# Fitting a minibinder to an acyl carrier protein

How can a small protein cover a greasy patch without stranding the charges around it? This site on an acyl carrier protein from Rhizosoleniaceae posed that problem, with nonpolar helical side chains lying among glutamates, tyrosines and an arginine. All structures and binding effects described here were computed, not measured.

Target sequence: MSLILQEVQEILSYQFSLKKTEIQPETKFELELGADSRDLLELMAAFEITFDIEIEYEDVVHIITVQDAIDYIEKKKIARDDLYKNLG

Starting binder, a 92-residue minibinder: QDAFDAFEAAVNSPGADRESLLEALWDMREEVVRAAAEHRDDEGEREVDRAFFEVLKKWLRNRASDDVSELVADLREAERAFRRILAEVRRR

Folding the sequences together gives this model.
Amino acid sequence: MSLILQEVQEILSYQFSLKKTEIQPETKFELELGADSRDLLELMAAFEITFDIEIEYEDVVHIITVQDAIDYIEKKKIARDDLYKNLG
Amino acid sequence: QDAFDAFEAAVNSPGADRESLLEALWDMREEVVRAAAEHRDDEGEREVDRAFFEVLKKWLRNRASDDVSELVADLREAERAFRRILAEVRRR
């Protein structure tokens, strides 16, 4: 959980030129970081690659805060791990 | 003068960089989204953004690789998809 936050903070720090201390779980991507729709798609693509998960385009509109992203990533990691157990 | 002509110029240009290719790709996406909005075609908007999201993932993976030729092939495939979606939107 805190490891996911640290990785998300790294990605956001890079993309928005922010200090990690400026990025908290309650931080809103659009309203507080100024992310536009392209920024959000780029960010979600980076999360998919970094965390080795599948992010559905239709879910992106529901990801408003950093905590929303963390919860989504965690959910998708659990689903991915369950899928691997069933295949294997 | 449209975004698709600009994309073709970019992919055919020697030494085109990854960032300029992404800009051209985004501009094509913007053209299709604008057309879909004019036709009130919510499915068209989602379809092009989904296609853009998939090629964006490939573009981002290419930043970790030096093989630009595979990126160009993926971008041309995305261009064909965007053209198809645009044509479908305009028929509606």
């Amino acid at each position: 959980m805190s490891l996911i936050l640290q990785e998300v903070q790294e990605i956001l720090s890079y993309q928005f030129s922010l200090k990690k201390t400026e990025i908290q779980p309650e931080t809103k991507f659009e309203l507080e970081l100024g992310a536009d729709s392209r920024d959000l798609l780029e960010l979600m693509a980076a999360f998919e690659i970094t965390f080795d998960i599948e992010i559905e385009y239709e879910d992106v509109v529901h990801i408003i805060t950093v905590q929303d992203a963390i919860d989504y990533i965690e959910k998708k990691k659990i689903a991915r791990d369950d899928l691997y157990k069933n295949l294997g | 003068q449209d975004a698709f002509d600009a994309f073709e110029a970019a992919v055919n240009s020697p030494g085109a960089d990854r960032e300029s290719l992404l800009e051209a790709l985004w501009d094509m996406r913007e053209e299709v989204v604008r057309a879909a909005a004019e036709h009130r075609d919510d499915e068209g908007e989602r379809e092009v953004d989904r296609a853009f999201f998939e090629v964006l993932k490939k573009w981002l993976r290419n930043r970790a690789s030096d093989d630009v030729s595979e990126l160009v092939a993926d971008l041309r495939e995305a261009e064909r998809a965007f053209r198809r979606i645009l044509a479908e939107v305009r028929r509606r």

At the start, the binder's third helix laid Phe52, Phe53, Leu56 and Leu60 along the target's Leu41, Met44, Ala45, Ala46 and Ile49, while its second helix met target Arg38. Each step introduced mutations into the best binder so far, called the template, and was judged against it.

## Step 1: Positions 23 and 64

Glutamate 23 to aspartate and alanine 64 to phenylalanine together improved the modelled interface, and the variant became the template. The shorter Asp23 kept the salt bridge to target Arg38. Phe64, in a loop, found no steady partner, and binder Lys57 left target Ala45. These contacts did not explain the gain.

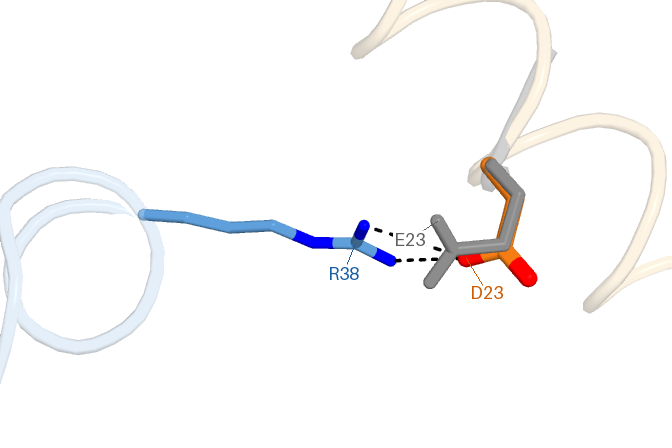
Glutamate 23 to aspartate beside target Arg38, with the old side chain gray, the new one orange and target residues blue. Only one of the repeated predictions is pictured each time, with dashes for its possible hydrogen bonds; the discussion ignores those that don't recur across predictions.

## Step 2: Positions 23 and 61

Aspartate 23 to glutamate, with arginine 61 to methionine, was predicted to be very damaging, so the template stayed. Glu23 still paired with target Arg38, and Met61 rested on target Ile49 as arginine had. However, binder Lys57 lost its hydrogen bond to the backbone of target Ile55. Removing a positive charge near an acidic surface may also have mattered.

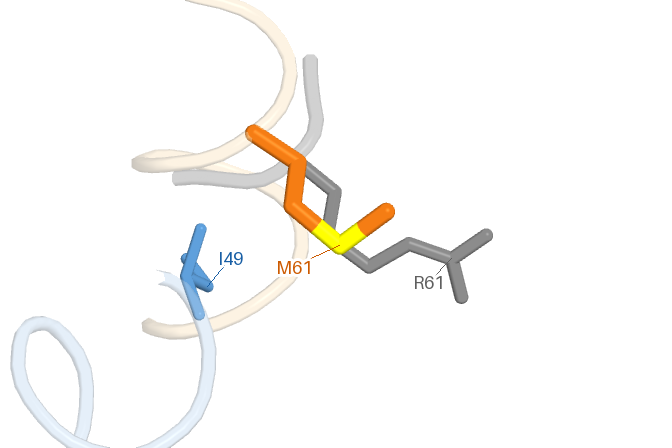
Arginine 61 to methionine, shown with target Ile49.

## Step 3: Positions 22, 53 and 57

Leucine 22 to glutamine, phenylalanine 53 to valine and lysine 57 to histidine were strongly disfavored by the calculation and were dropped. No reliable bound arrangement emerged. In the template, Leu22 had leaned on target Arg38, Phe53 had spanned the target's Leu41, Met44, Ala45, Ile55 and Tyr57, and Lys57 had paired with target Glu48. Shrinking the central ring while substituting a mostly uncharged histidine probably removed too much at once.

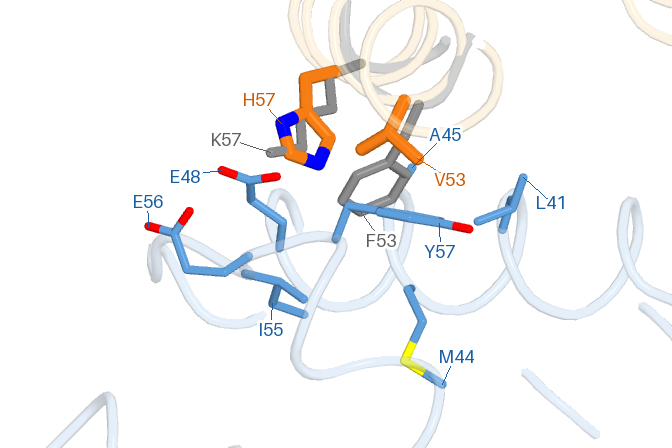
Phenylalanine 53 to valine and lysine 57 to histidine, laid onto the template's pose near target Leu41, Met44, Glu48 and Tyr57.

## Step 4: Positions 23, 49 and 56

With aspartate 23 to glutamate, aspartate 49 to asparagine and leucine 56 to methionine, computed binding went down sharply, and the template was retained. Glu23 preserved the salt bridge to target Arg38, and Asn49 the hydrogen bond to target Tyr57. Leu56 had touched the target's Leu41, Glu42 and Ala45, whereas the flexible Met56 reached only Glu42. That lost nonpolar packing was a plausible cause, although Glu23 had now appeared in both this variant and that of step 2.

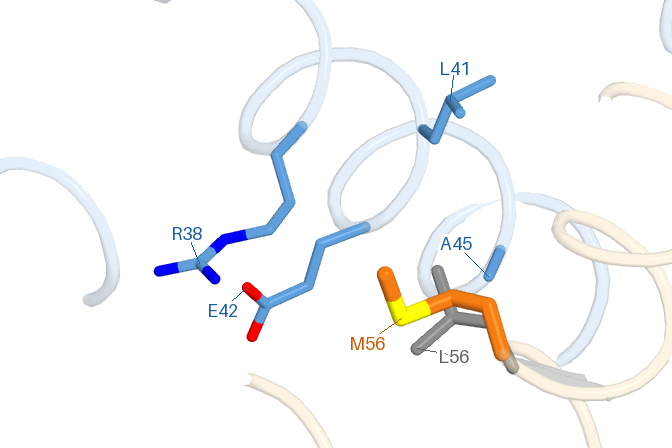
Leucine 56 to methionine among target Arg38, Leu41, Glu42 and Ala45.

## Step 5: Positions 56 and 62

Leucine 56 to alanine and asparagine 62 to aspartate made the modelled interface deteriorate badly, and neither was kept. Alanine's methyl group no longer reached the target's Leu41, Glu42 or Ala45, and position 62 had no steady contact in either form. Binder Lys57 regained target Ala45 but lost its bond to the Ile55 backbone. An unfilled gap beside Phe53 seemed the likeliest explanation.

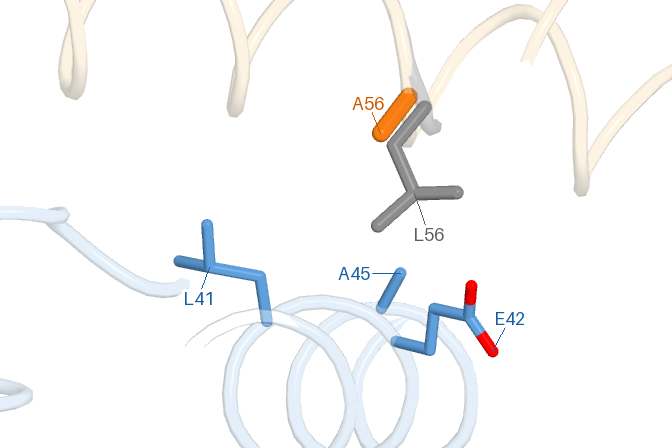
Leucine 56 to alanine, facing target Leu41, Glu42 and Ala45.

## Step 6: Positions 53 and 61

The pairing of phenylalanine 53 to tryptophan with arginine 61 to serine was predicted to be very harmful and was discarded. The binder could not be placed with confidence. Tryptophan may have been too bulky for the space between the target's Leu41 and Tyr57, while serine was probably too short to replace Arg61 against target Ile49.

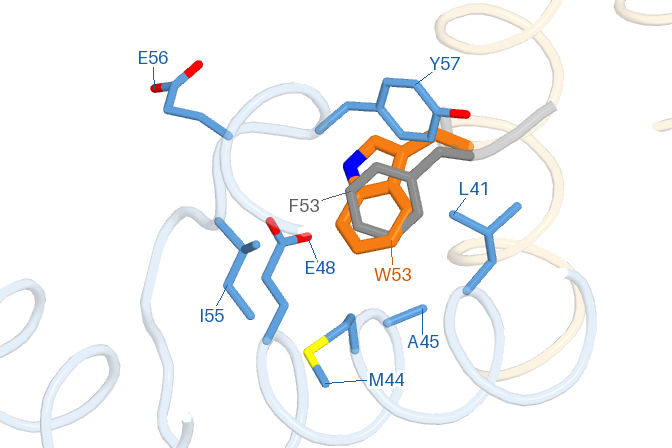
Phenylalanine 53 to tryptophan, with target Leu41, Met44, Ala45, Ile55 and Tyr57.

## Step 7: Positions 53, 56 and 60

Phenylalanine 53 to valine, leucine 56 to alanine and leucine 60 to tryptophan were predicted to be advantageous, and all entered the template. Val53 retained the target's Leu41, Met44 and Ala45, while Ala56 only grazed Ala45. Trp60 gave up Ala45, kept Ala46 and Ile49, and extended to target Ile11 and Tyr14.

Elsewhere, binder Trp26 gained target Ser37 and Leu41, and Asp49 also reached Leu41. Binder Arg50, Lys57 and Arg61 lost their respective contacts with target Glu58, the Ile55 backbone and Ile49.

Val53 and Ala56 had each belonged to a much poorer variant. Here, small side chains may have let the helix settle differently while the broad indole ring covered new surface. A mutation's value evidently depended on its company.

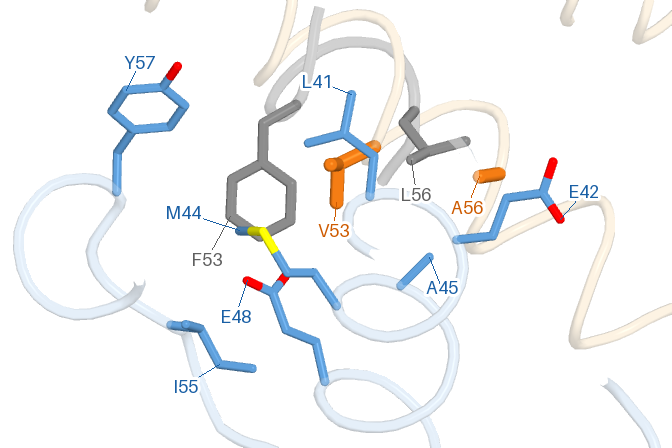
Phenylalanine 53 to valine and leucine 56 to alanine, opposite target Leu41, Glu42, Met44 and Ala45.

## Step 8: Positions 47 and 59

Glutamate 47 to leucine and tryptophan 59 to glycine were predicted to be tolerated, but brought no gain and were not adopted. Neither position touched the target steadily, which probably explained the indifference. Binder Arg61 returned to target Ile49 as Lys57 left it, and Asp49 slipped off target Tyr57.

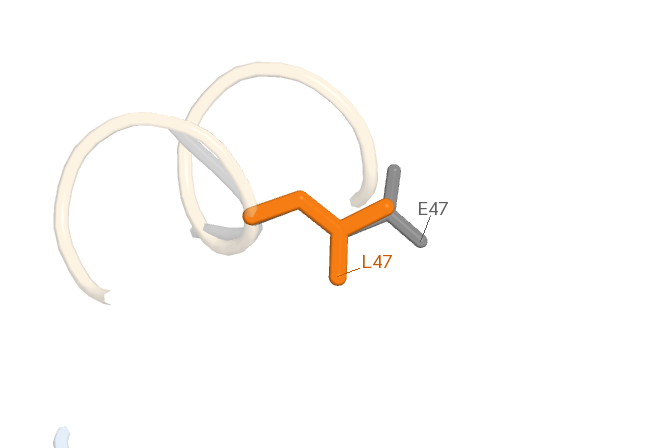
Glutamate 47 to leucine, with no target residue close enough to draw.

## Step 9: Positions 49 and 50

Computed binding went down steeply with aspartate 49 to leucine and arginine 50 to phenylalanine, leaving the template in place. Leu49 met the target's Leu41 and Tyr57 just as aspartate had. Arg50, however, had been forming a salt bridge with target Glu48 and a hydrogen bond to the Ile55 backbone. Phenylalanine could supply neither and made no steady contact. Binder Val53 also lost target Leu41 and Ala45, suggesting that the arginine had helped seat the nonpolar center.

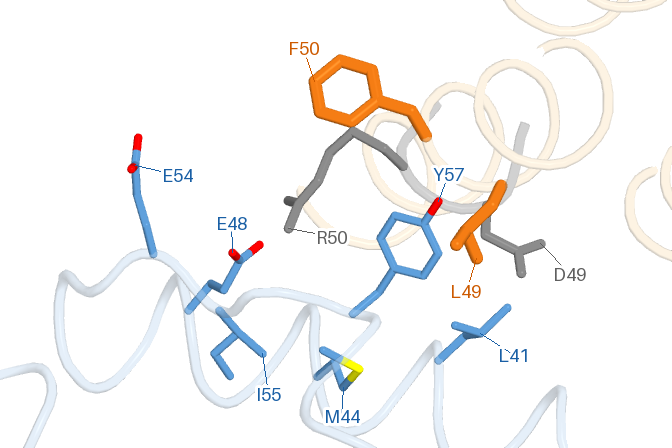
Aspartate 49 to leucine and arginine 50 to phenylalanine, near target Leu41, Glu48, Ile55 and Tyr57.

## Step 10: Positions 49 and 75

Aspartate 49 to serine, alongside leucine 75 to alanine, was favored by the calculation, giving a new template. Ser49 stayed against target Tyr57 but released Leu41, and position 75 remained out of contact. Binder Glu45 gained a hydrogen bond to target Tyr57, and Arg46 a salt bridge to target Glu58. The smaller serine may have made room for these neighbors, though its effect was not separated from that of Ala75.

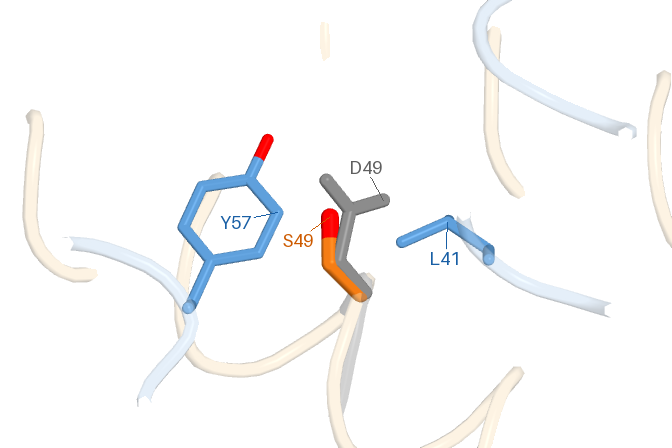
Aspartate 49 to serine, shown with target Leu41 and Tyr57.

## Step 11: Positions 80, 91 and 92

Arginine 80 to alanine, arginine 91 to alanine and arginine 92 to glutamine left computed binding about level, so the template stood. None of these positions engaged the target. Positive charge far from a partner apparently contributed little.

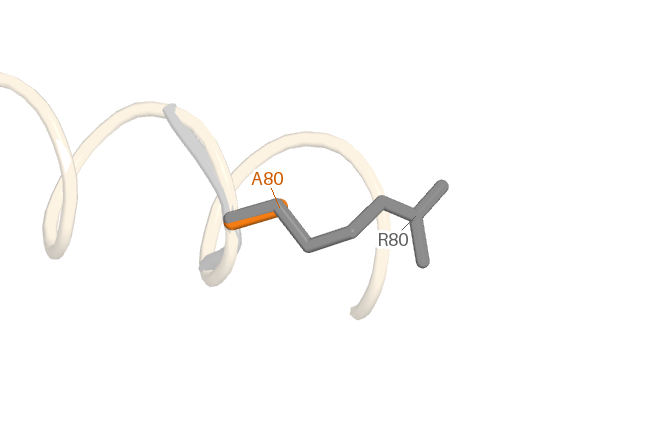
Arginine 80 to alanine, with no target residue within drawing range.

## Step 12: Positions 35 and 62

Alanine 35 to valine and asparagine 62 to aspartate were predicted to be harmless but no better, and were set aside. Neither made steady contact, although binder Phe64 lost the packing on target Tyr14 that it had by now acquired. Tolerance of Asp62 here pointed toward Ala56 as the trouble in step 5, albeit on a different template.

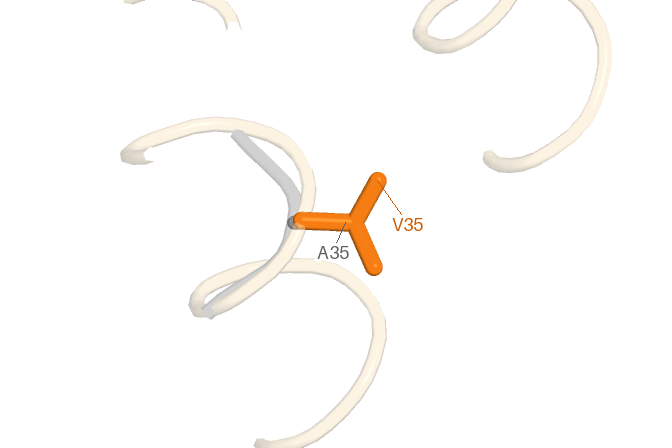
Alanine 35 to valine, with no target residue near enough to show.

## Step 13: Positions 3, 42 and 72

The modelled interface was essentially unchanged by alanine 3 to proline, aspartate 42 to arginine and valine 72 to arginine, and the template remained. None of these binder positions contacted the target before or after, so the added arginines formed no new salt bridges.

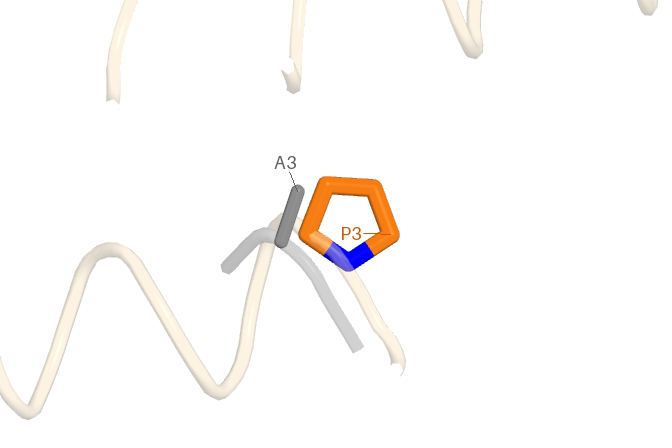
Alanine 3 to proline, with no target residue close enough to appear.

## Step 14: Positions 5 and 79

Aspartate 5 to glutamate and glutamate 79 to leucine were predicted to be harmful and were not carried forward. Both lay outside the interface, in the binder's first and fourth helices, and the contacts offered no explanation.

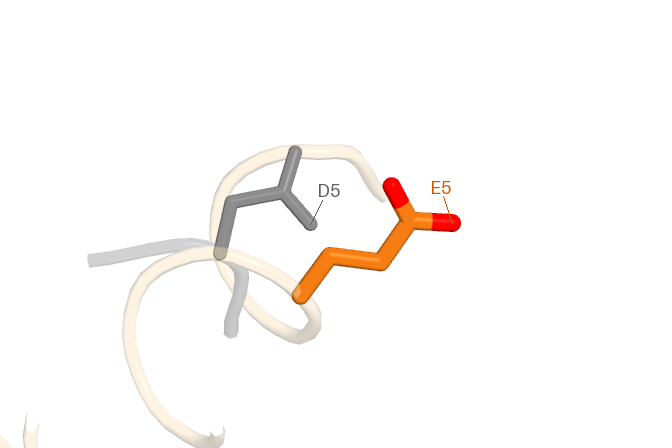
Aspartate 5 to glutamate, with no target residue in range.

## Step 15: Positions 19 and 65

Glutamate 19 to glutamine, with serine 65 to aspartate, was predicted to be tolerated without benefit, and the template was kept. Gln19 brushed target Arg38 while binder Leu22 lost contact with it, and position 65 stayed clear of the target. Leu22's packing therefore seemed dispensable in this setting.

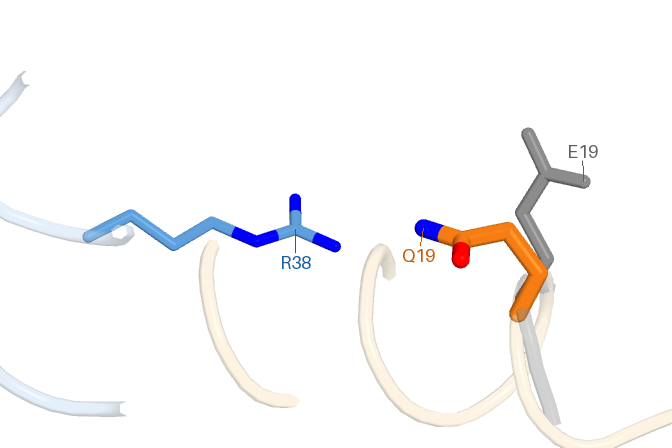
Glutamate 19 to glutamine beside target Arg38.

## Step 16: Positions 50, 57 and 63

Arginine 50 to glutamate, lysine 57 to glutamine and arginine 63 to glutamate were heavily disfavored by the calculation and were rejected. No trustworthy complex was obtained. In the template, Arg50 and Lys57 had both paired with target Glu48, Lys57 had also lain across target Ala45 and Ile49, and Arg63 had rested on target Tyr14. Neutralizing one partner of Glu48 and reversing the other probably replaced attraction with repulsion.

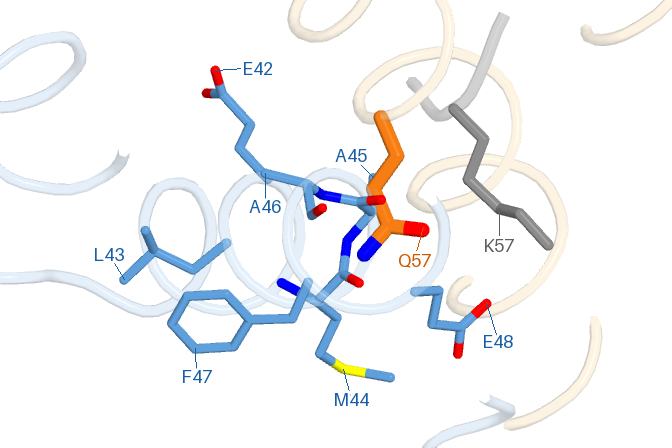
Lysine 57 to glutamine, laid onto the template's pose near target Met44, Ala45 and Glu48.

## Step 17: Positions 53, 56 and 60

When valine 53 to leucine, alanine 56 to leucine and tryptophan 60 to leucine were combined, the modelled interface deteriorated, and the template was retained. Leu53 held target Met44 and Ala45 but lost Leu41, while Leu56 packed against target Glu42 and Ala45. Leu60 covered target Ala45, Ala46 and Ile49 but fell short of Ile11 and Tyr14. Binder Arg63 and Phe64 also left Tyr14. As in step 7, uneven side-chain sizes appeared to fit this surface better than uniform ones.

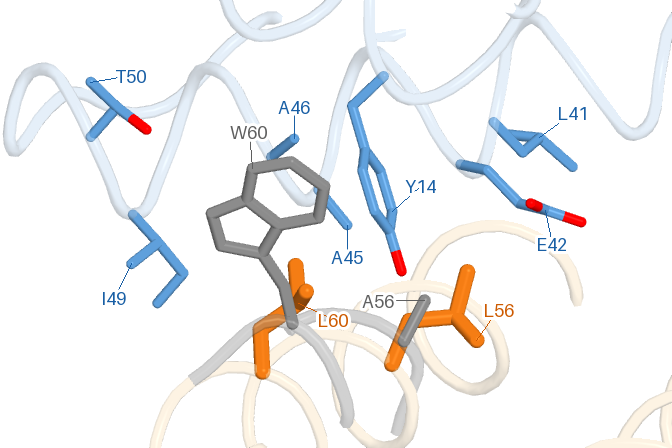
Tryptophan 60 to leucine and alanine 56 to leucine, with target Tyr14, Glu42, Ala45, Ala46 and Ile49.

## Step 18: Positions 45 and 54

Glutamate 45 to isoleucine and glutamate 54 to arginine sent computed binding down, and neither was adopted. Ile45 could not hydrogen-bond to target Tyr57 and only skimmed it. Arg54 removed a negative charge near target Glu48 but formed no salt bridge, while binder Trp60 gained a hydrogen bond to target Thr50. Losing the bond to Tyr57 may have outweighed both changes.

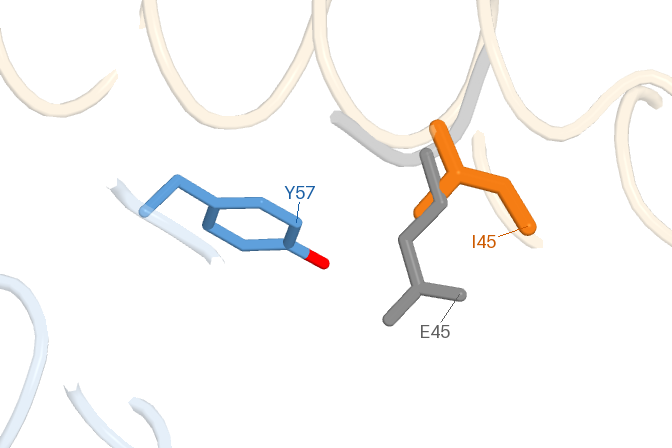
Glutamate 45 to isoleucine beside target Tyr57.

## The resulting design

The template from step 10 was the best overall, with a confidently modelled interface and far better predicted binding than the start. It carried Asp23 and Phe64 from step 1, Val53, Ala56 and Trp60 from step 7, and Ser49 and Ala75 from step 10.

Final sequence: QDAFDAFEAAVNSPGADRESLLDALWDMREEVVRAAAEHRDDEGEREVSRAFVEVAKKWWRNRFSDDVSELVADAREAERAFRRILAEVRRR

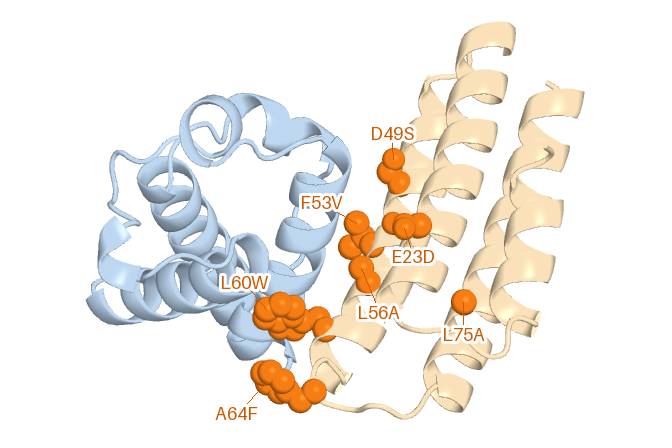
The whole final complex, with the target pale blue, the binder pale orange and side chains that differ from the start as orange spheres.

## What this target wanted from a binder

The predictions favored a shaped nonpolar center: compact Val53 and Ala56 over the target's Leu41, Met44 and Ala45, combined with a large Trp60 reaching target Ile11, Tyr14, Ala46 and Ile49. Binder Trp26 and Phe52 covered target Leu41, while Arg63 and Phe64 lay against target Tyr14.

Around that center, they favored matched polar groups. These were long, positive side chains at binder positions 50 and 57 for target Glu48, arginine at 46 for target Glu58, and aspartate at 23 for target Arg38. Target Tyr57 was best served by a hydrogen-bonding Glu45 beside a small Ser49.

The calculations argued against removing the positive partners of Glu48, replacing polar rim residues with greasy ones, and shrinking the center without adding reach at position 60. Because every step combined mutations, these preferences applied most securely to groups of residues.